# Tuning a nanobody against a bacterial desulfoferrodoxin domain

Target, a bacterial desulfoferrodoxin ferrous iron-binding domain-containing protein: MELLSGDKISNNNRAANMLRTVFYVCPVCSNVIPAAGQAAISCCGISLPQLEPEEMNGEHMVRIEAVEDEQFVTLDHPMSKTHFISFIAWVSGDRVELVKLYPEVNAQCRLHMRGHGYLYLYCNRHGLMRKRL

Starting nanobody (VHH): QVQLVETGGGLVQAGGSLRLSCAASGNISNLAFTGWFRQAPGKQRELVAAIIGRNTKAYADSVKGRFTISRDNTKGSVYLQMNSLKPEDTAVYYCAAGNYIGGELTITYWGRGTQVTVSS

Computed backbone of the complex, before any changes:
Amino acid sequence: MELLSGDKISNNNRAANMLRTVFYVCPVCSNVIPAAGQAAISCCGISLPQLEPEEMNGEHMVRIEAVEDEQFVTLDHPMSKTHFISFIAWVSGDRVELVKLYPEVNAQCRLHMRGHGYLYLYCNRHGLMRKRL
Amino acid sequence: QVQLVETGGGLVQAGGSLRLSCAASGNISNLAFTGWFRQAPGKQRELVAAIIGRNTKAYADSVKGRFTISRDNTKGSVYLQMNSLKPEDTAVYYCAAGNYIGGELTITYWGRGTQVTVSS
Repeated sequence: MELLSGDKISNNNRAANMLRTVFYVCPVCSNVIPAAGQAAISCCGISLPQLEPEEMNGEHMVRIEAVEDEQFVTLDHPMSKTHFISFIAWVSGDRVELVKLYPEVNAQCRLHMRGHGYLYLYCNRHGLMRKRL
Repeated sequence: QVQLVETGGGLVQAGGSLRLSCAASGNISNLAFTGWFRQAPGKQRELVAAIIGRNTKAYADSVKGRFTISRDNTKGSVYLQMNSLKPEDTAVYYCAAGNYIGGELTITYWGRGTQVTVSS
């Protein structure tokens, strides 16, 4: 478990447009690693696969309510040890706002969702999902 | 209680292949983690391959491209196909299933292990 393999010598150089954000999750320590493009990532000695997002569907559809200058994101979802939402994230052109969630808490968070972007959520059983907003 | 039983270990020459099987006496598909660990003499037990969620598979840097984890959800069996074996793959291989507590992986069930020996 030494160094992250985030440094590349390839010609896959990406100017950071945060809309290109991809996610990695370590199966040992639950580390969540957003990156501004595909990278070779290791964590805990494990070569992490890039998560491939799917379209949000009925079981994982979120509700969004404006509360002052924030967006309160909620969903009806188990948060047990074996079935839970691990994170919710807002990604726009110039920012990523990620809220890490753990078993035994509510499936909800507050985000500052401005402009166009993607809302992501990760379910340990169903993987990464997103919705364009 | 679930019991995990590994089979398929043995002696094999370098460059060869083995397929490990893990039979569960109960349903482990509802656990957040399923995977294979190994422990060589004098070394710490290390994760070799894992299934994350339903479809995502992750591998140790040392085995990526050579090993493949799979799961038969109908039978509740977990497999490890090991190709291009090297002497450094020699270890006892353990099937494991578990959960995350506070974000930390906690193994709930360990198999007894199966010996894999790779001779040069």

The site lies mostly in target loops, including Pro27 to Cys29, Gly45 to Pro49, Lys81 and Thr82, and Asn124 and Arg125. The nanobody's CDR1 reaches Arg125, its CDR2 and nearby framework lie against Pro27 and the Gly45 to Pro49 stretch, and its CDR3 meets Pro27, Val28, Ser30, Lys81, Thr82 and Phe84. Residues are numbered sequentially along each chain, not by an antibody scheme.

All structures and outcomes here come from computation, and none has been measured. Each variant is built on the best design so far, the incumbent, and compared with it.

## Ala32His and Ile52Leu

This pair of replacements scores below the starting design. In CDR1, Ala32 only grazes the target's Thr82 and Asn124, whereas histidine packs against Asn124. In CDR2, leucine keeps the contact Ile52 makes with target Pro27. The binder's Asp61 gains a hydrogen bond to target Ser47 as Lys64 loses one. These contacts do not explain the drop, and neither replacement is kept.

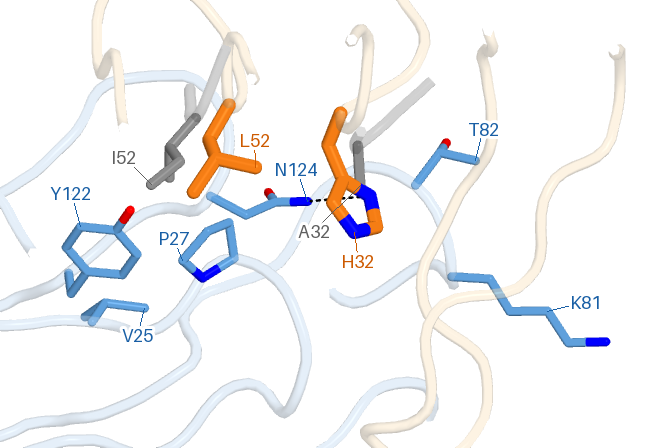
Ala32His and Ile52Leu near target Pro27, Thr82 and Asn124, with old side chains gray, new ones orange and target residues blue. Here and below, any dashes link polar atoms that lie close in one sampled model; the text counts only contacts that most of the models share.

## Asn30Asp

Asn30Asp scores about level with the incumbent. This CDR1 residue keeps its backbone hydrogen bond to target Arg125 and adds a salt bridge to it. An exposed charge pair may gain little over the same charges surrounded by water. Asn30 stays.

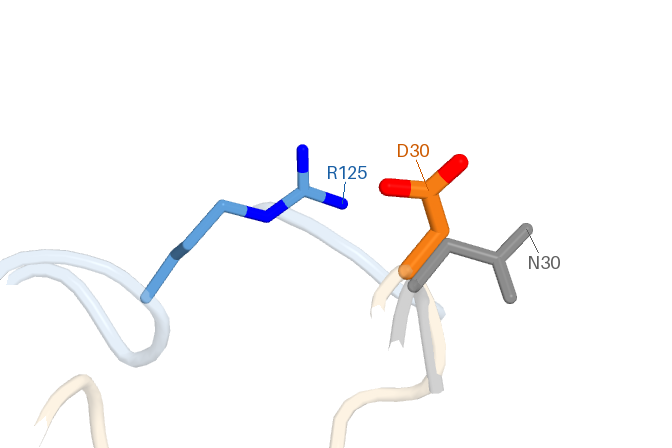
Asn30Asp beside target Arg125.

## Ala32Asn and Thr56Val

Together these score far below the incumbent. In the incumbent, Ala32 sits at the edge of the interface and Thr56, in CDR2, rests on target Pro49. The variant has no reliably predicted placement, so there are no new contacts to interpret. It is dropped, with the share of each replacement unknown.

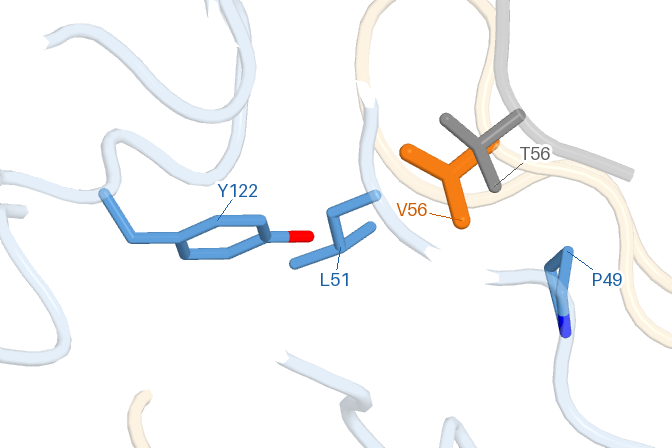
Thr56Val near target Pro49, Leu51 and Tyr122, with the variant laid onto the earlier design's pose.

## Tyr100Arg

Arginine at this CDR3 position scores below tyrosine. Tyr100 packs on target Pro27 and Phe84 and hydrogen-bonds to the Pro27 backbone. Arginine still touches Pro27, but bonds to the Cys26 backbone and gives up Phe84. The binder's Thr56 and Ala58 also come off target Pro49, suggesting that the long cation unsettles packing beyond its own site. It is not kept.

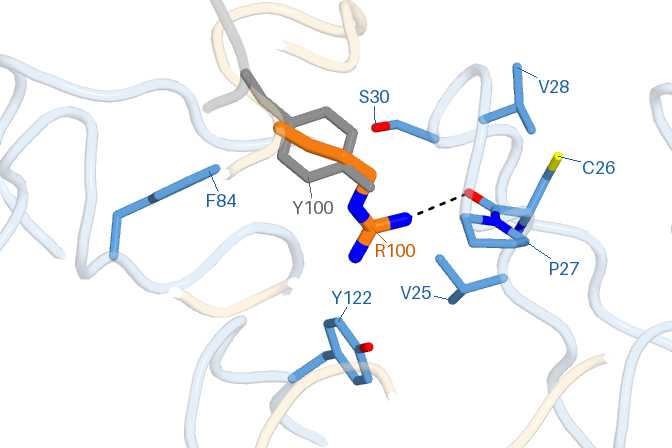
Tyr100Arg among target Cys26, Pro27, Val28, Ser30 and Phe84.

## Tyr100Asp

Tyr100Asp scores above the incumbent and takes its place. Aspartate gives up the tyrosine's contacts with target Pro27, stays against Phe84 and hydrogen-bonds to Ser30. A short hydrogen-bond acceptor may fit here more easily than a large ring, so a smaller side chain need not be a poorer one.

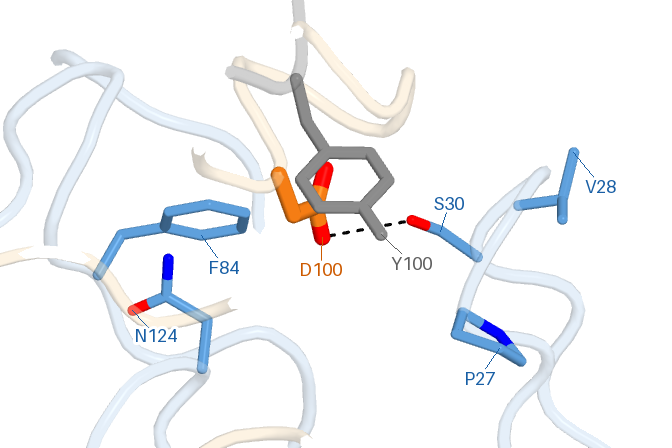
Tyr100Asp with target Pro27, Ser30, Phe84 and Asn124.

## Asn55Gly and Glu104Arg

The pair scores above the incumbent, and both replacements carry forward. Position 55 in CDR2 has no consistent target contact before or after, and position 104 in CDR3 only brushes target Val28 and Ser30 with either side chain. Elsewhere, the binder's Asp100 gains packing and a backbone hydrogen bond with target Asn124, while Asn99 eases off Thr82. The benefit may come indirectly through loop shape, and cannot be assigned to either replacement.

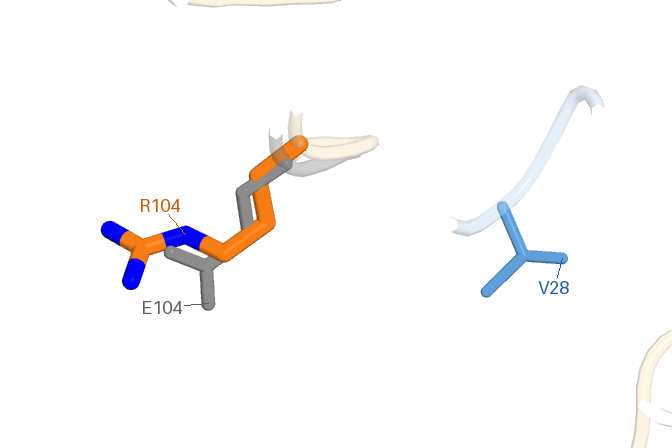
Glu104Arg near target Val28.

## Leu105Phe

With Leu105Phe, the design scores far below the incumbent. Leu105 in CDR3 packs on target Val28 and forms a backbone-to-backbone hydrogen bond with it. Phenylalanine loses both and leans on Pro27, and the binder's Asn30 loses its bond to target Arg125. The ring is probably too bulky to sit on Val28 with the backbones paired. Leucine stays.

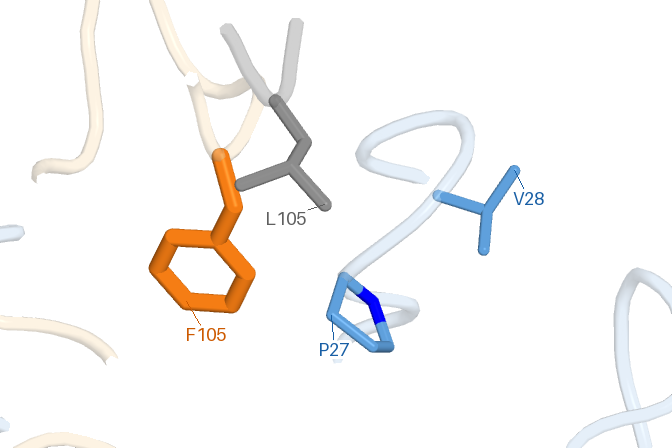
Leu105Phe beside target Pro27 and Val28.

## Lys57Ile and Asn99Asp

These replacements score much the same as the incumbent and are not adopted. Position 57 in CDR2 hardly reaches target Pro49 with either side chain. In CDR3, aspartate turns Asn99's glancing contact with target Arg125 into a salt bridge. As at position 30, pairing with this arginine brings no evident gain.

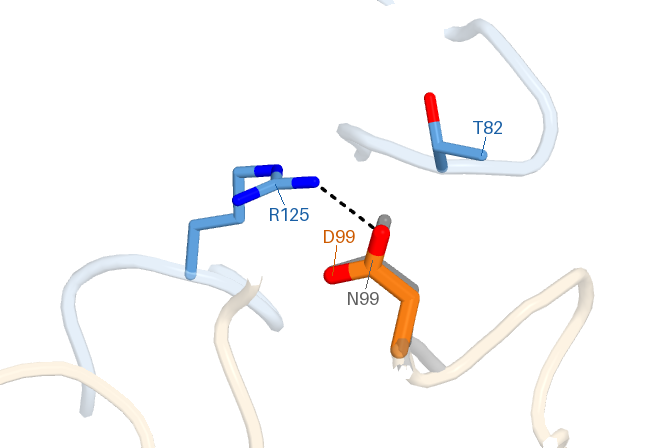
Asn99Asp near target Thr82 and Arg125.

## Ile101Arg and Leu105Phe

This CDR3 combination scores far below the incumbent and is discarded. Ile101 packs on target Thr82, whereas arginine lies against Lys81, bringing two positive charges close. The binder's Gly102 loses its backbone hydrogen bond with Lys81, and Phe105 again trades Val28 for Pro27. Leu105Phe causes a large drop by itself, so this result says little about the arginine.

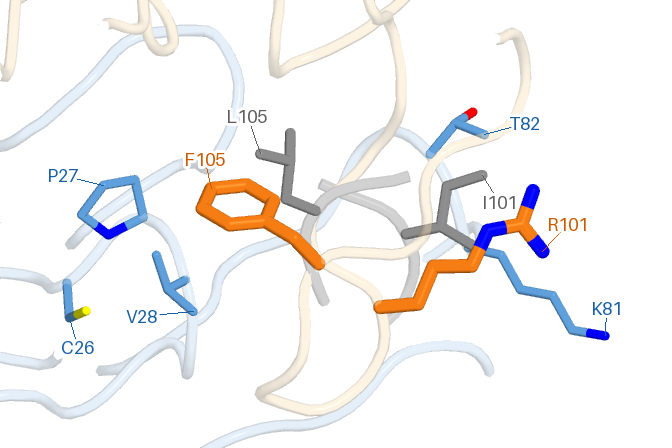
Ile101Arg and Leu105Phe with target Pro27, Val28, Lys81 and Thr82.

## Asn99Asp and Ile101Arg

Here the variant scores on a par with the incumbent, which stays. Asp99 packs on target Thr82 and forms its salt bridge with Arg125, while Arg101 again moves from Thr82 to Lys81. The like charges seem tolerable in this combination, perhaps because long, flexible side chains can touch while turning their charged tips toward water.

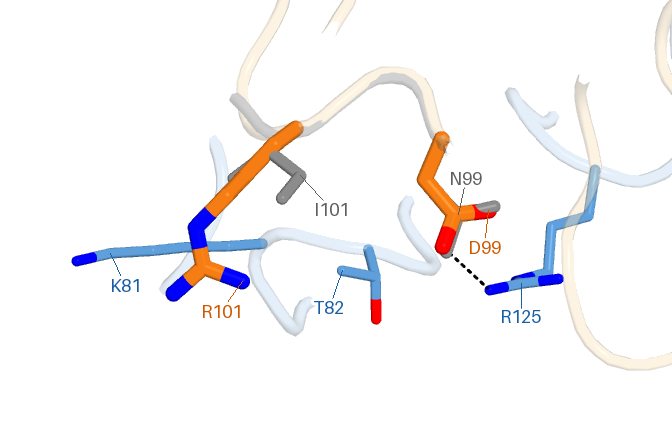
Asn99Asp and Ile101Arg near target Lys81, Thr82 and Arg125.

## Asp100Tyr

Restoring the tyrosine scores far below the incumbent. It returns to target Pro27, giving up the aspartate's contacts with Ser30 and Asn124. The binder's Ile101 also leaves Thr82, and Leu105 loses both its packing and its backbone bond with Val28. Position 100 thus appears to influence how much of CDR3 settles on the target. Asp100 stays.

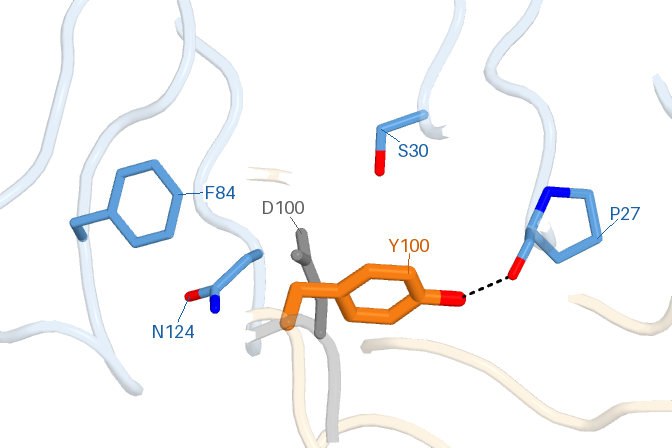
Asp100Tyr with target Pro27, Ser30, Phe84 and Asn124.

## Lys57Ile and Asp100His

The variant scores below the incumbent and is set aside. Ile57 remains barely in touch with target Pro49. Histidine, like tyrosine, bonds to the target's Pro27 backbone in place of Ser30 and Asn124. The binder's Leu105 loses its backbone bond with Val28, and Thr56 comes off Pro49. Histidine is the likelier cause, since Lys57Ile has already appeared in a variant that scores level.

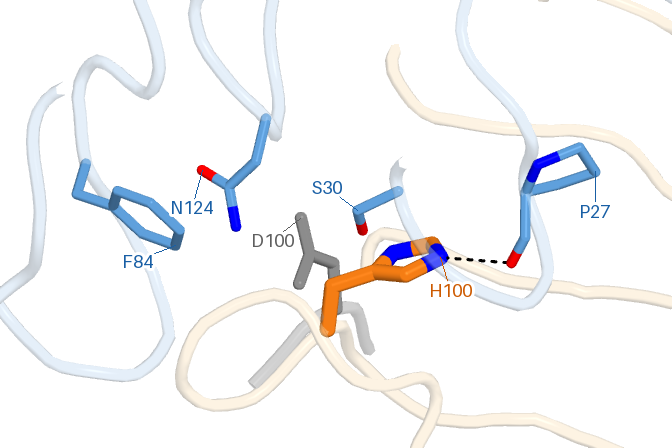
Asp100His with target Pro27, Ser30, Phe84 and Asn124.

## Ile101Arg, Gly102Tyr and Leu105Phe

These CDR3 replacements together score far below the incumbent and are not kept. They alter residues that hold target Thr82, Lys81 and Val28, respectively, and the prediction settles on no dependable arrangement of the complex. Tyrosine may hinder the backbone pairing that glycine makes with Lys81, but the presence of Phe105 prevents a separate verdict.

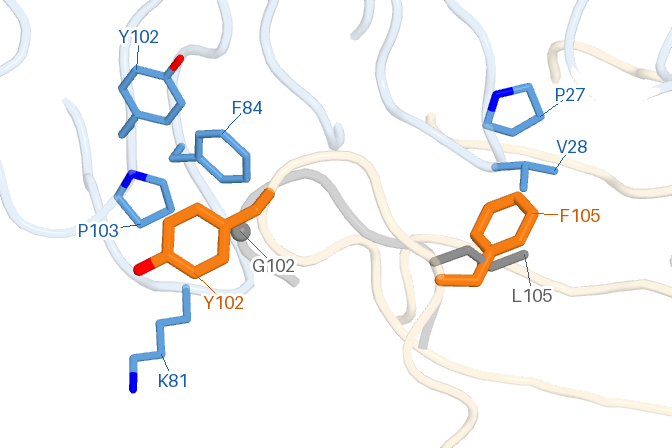
Gly102Tyr and Leu105Phe near the target's Pro27, Val28, Lys81, Phe84 and Pro103.

## Ala58Phe, Asn99Asp and Ile101Arg

This variant scores above the incumbent, and all three replacements carry forward. In CDR2, Ala58 touches only target Pro49, while phenylalanine spreads across Pro27, Ile46, Leu48 and Pro49, although the binder's Thr56 loses its own Pro49 contact. Asp99 pairs with target Arg125, and Arg101 lies on Lys81.

Asn99Asp and Ile101Arg without Ala58Phe score level with the same incumbent, which points to phenylalanine as the source of the gain. Its ring plausibly buries a hydrophobic patch that alanine leaves mostly uncovered.

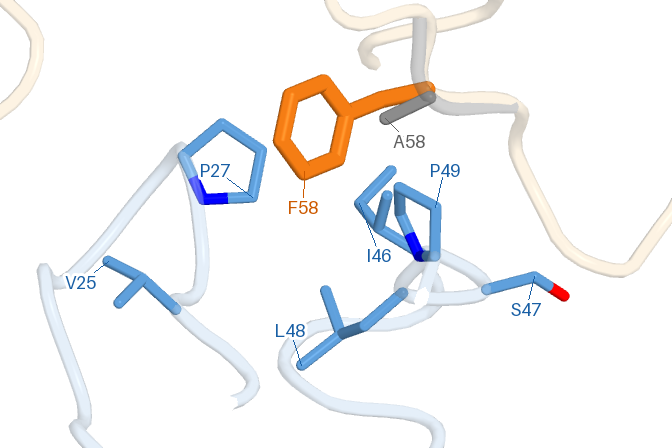
Ala58Phe against target Pro27, Ile46, Leu48 and Pro49.

## Gly102Asp, Gly103Arg and Leu105Ala

The trio scores below the incumbent and is dropped. Asp102 loses the glycine's backbone bond with target Lys81 and only skims Ser30 and Phe84. Arg103 keeps the backbone bond to Ser30 and adds packing on Cys29. Ala105 makes no consistent contact, leaving Val28 behind, and the binder's Asn30 loses its bond to target Arg125. The lost CDR3 anchors are a likely cause, though their effects cannot be separated.

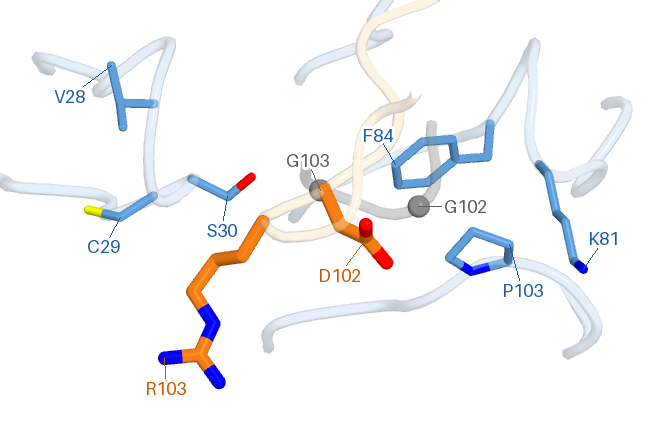
Gly102Asp and Gly103Arg near target Cys29, Ser30, Lys81 and Phe84.

## Leu31Tyr

Leu31Tyr scores neither clearly above nor below the incumbent. Leu31 in CDR1 only grazes target Arg125, and tyrosine finds no lasting contact at all. An added ring seems to offer little without a surface to cover. Leu31 stays.

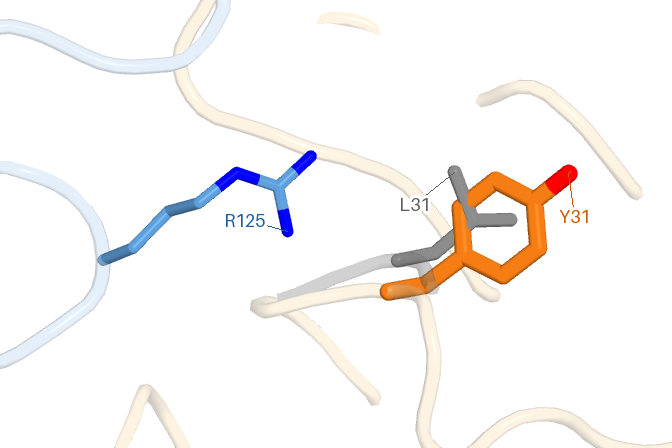
Leu31Tyr near target Arg125.

## Arg54Phe and Phe58Leu

These CDR2 replacements score far below the incumbent and are not adopted. In the incumbent, Arg54 packs on the target's Glu54 and His126, forming a salt bridge with the glutamate and a hydrogen bond to the histidine's backbone. Phenylalanine packs on Leu51, Tyr122, His126 and Gly127 but can make neither polar interaction.

Leu58 keeps target Pro27 and Pro49 but misses Ile46 and Leu48, and the binder's Asp100 loses its backbone bond to Asn124. Either the lost polar pairing or the reduced hydrophobic cover could account for the drop.

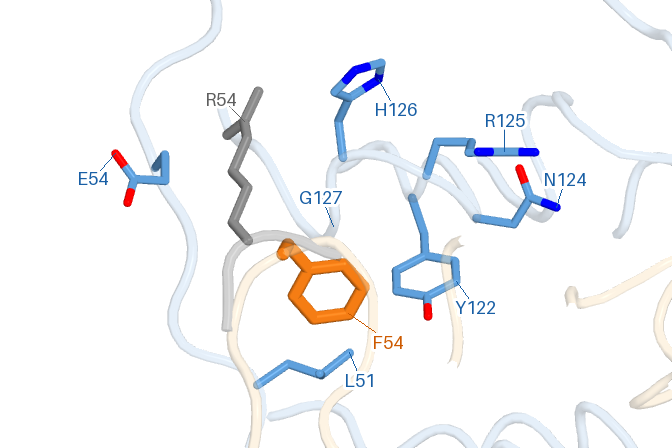
Arg54Phe near the target's Leu51, Glu54, Tyr122, His126 and Gly127.

## The resulting design

The overall best carries Asn55Gly, Ala58Phe, Asn99Asp, Tyr100Asp, Ile101Arg and Glu104Arg. It scores far above the start, and its interface is predicted with confidence.

Final sequence: QVQLVETGGGLVQAGGSLRLSCAASGNISNLAFTGWFRQAPGKQRELVAAIIGRGTKFYADSVKGRFTISRDNTKGSVYLQMNSLKPEDTAVYYCAAGDDRGGRLTITYWGRGTQVTVSS

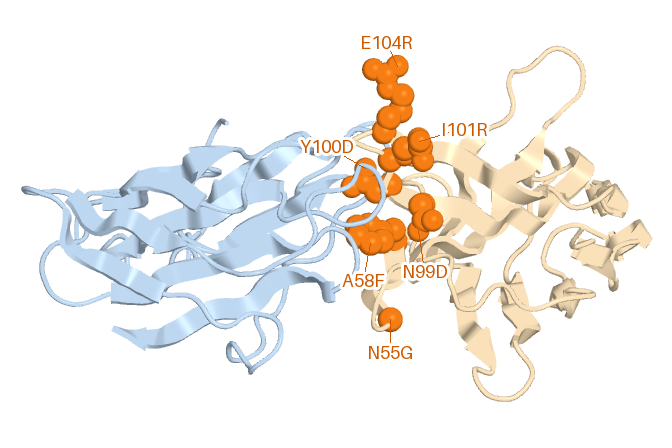
The final complex, with the target pale blue, the binder pale orange and side chains that differ from the start as orange spheres.

## What this target wants from a binder

The predictions favor an aromatic ring at binder position 58, covering the target's Pro27, Ile46, Leu48 and Pro49. At position 100 they favor a short aspartate, which ends up against target Asn124, over tyrosine, histidine or arginine. At 105 they favor leucine, which packs on target Val28 while the backbones pair. Phenylalanine there is the replacement most consistently tied to large losses.

The binder's Gly102 and Gly103 supply backbone bonds to target Lys81 and Ser30, and its Arg54 pairs with target Glu54. These look worth preserving, though each is replaced only alongside other residues. The binder's Leu47, Tyr59, Asp61 and Lys64 hold the target's Gly45 to Ser47 stretch and are never varied.

Extra salt bridges to target Arg125 and larger hydrophobic groups at the rim show no clear predicted benefit, and both variants that enlarge the binder's Ala32 score lower. Overall, the predictions favor filling the hydrophobic patch opposite CDR2 while avoiding side chains that pull the CDR3 backbone away from the target.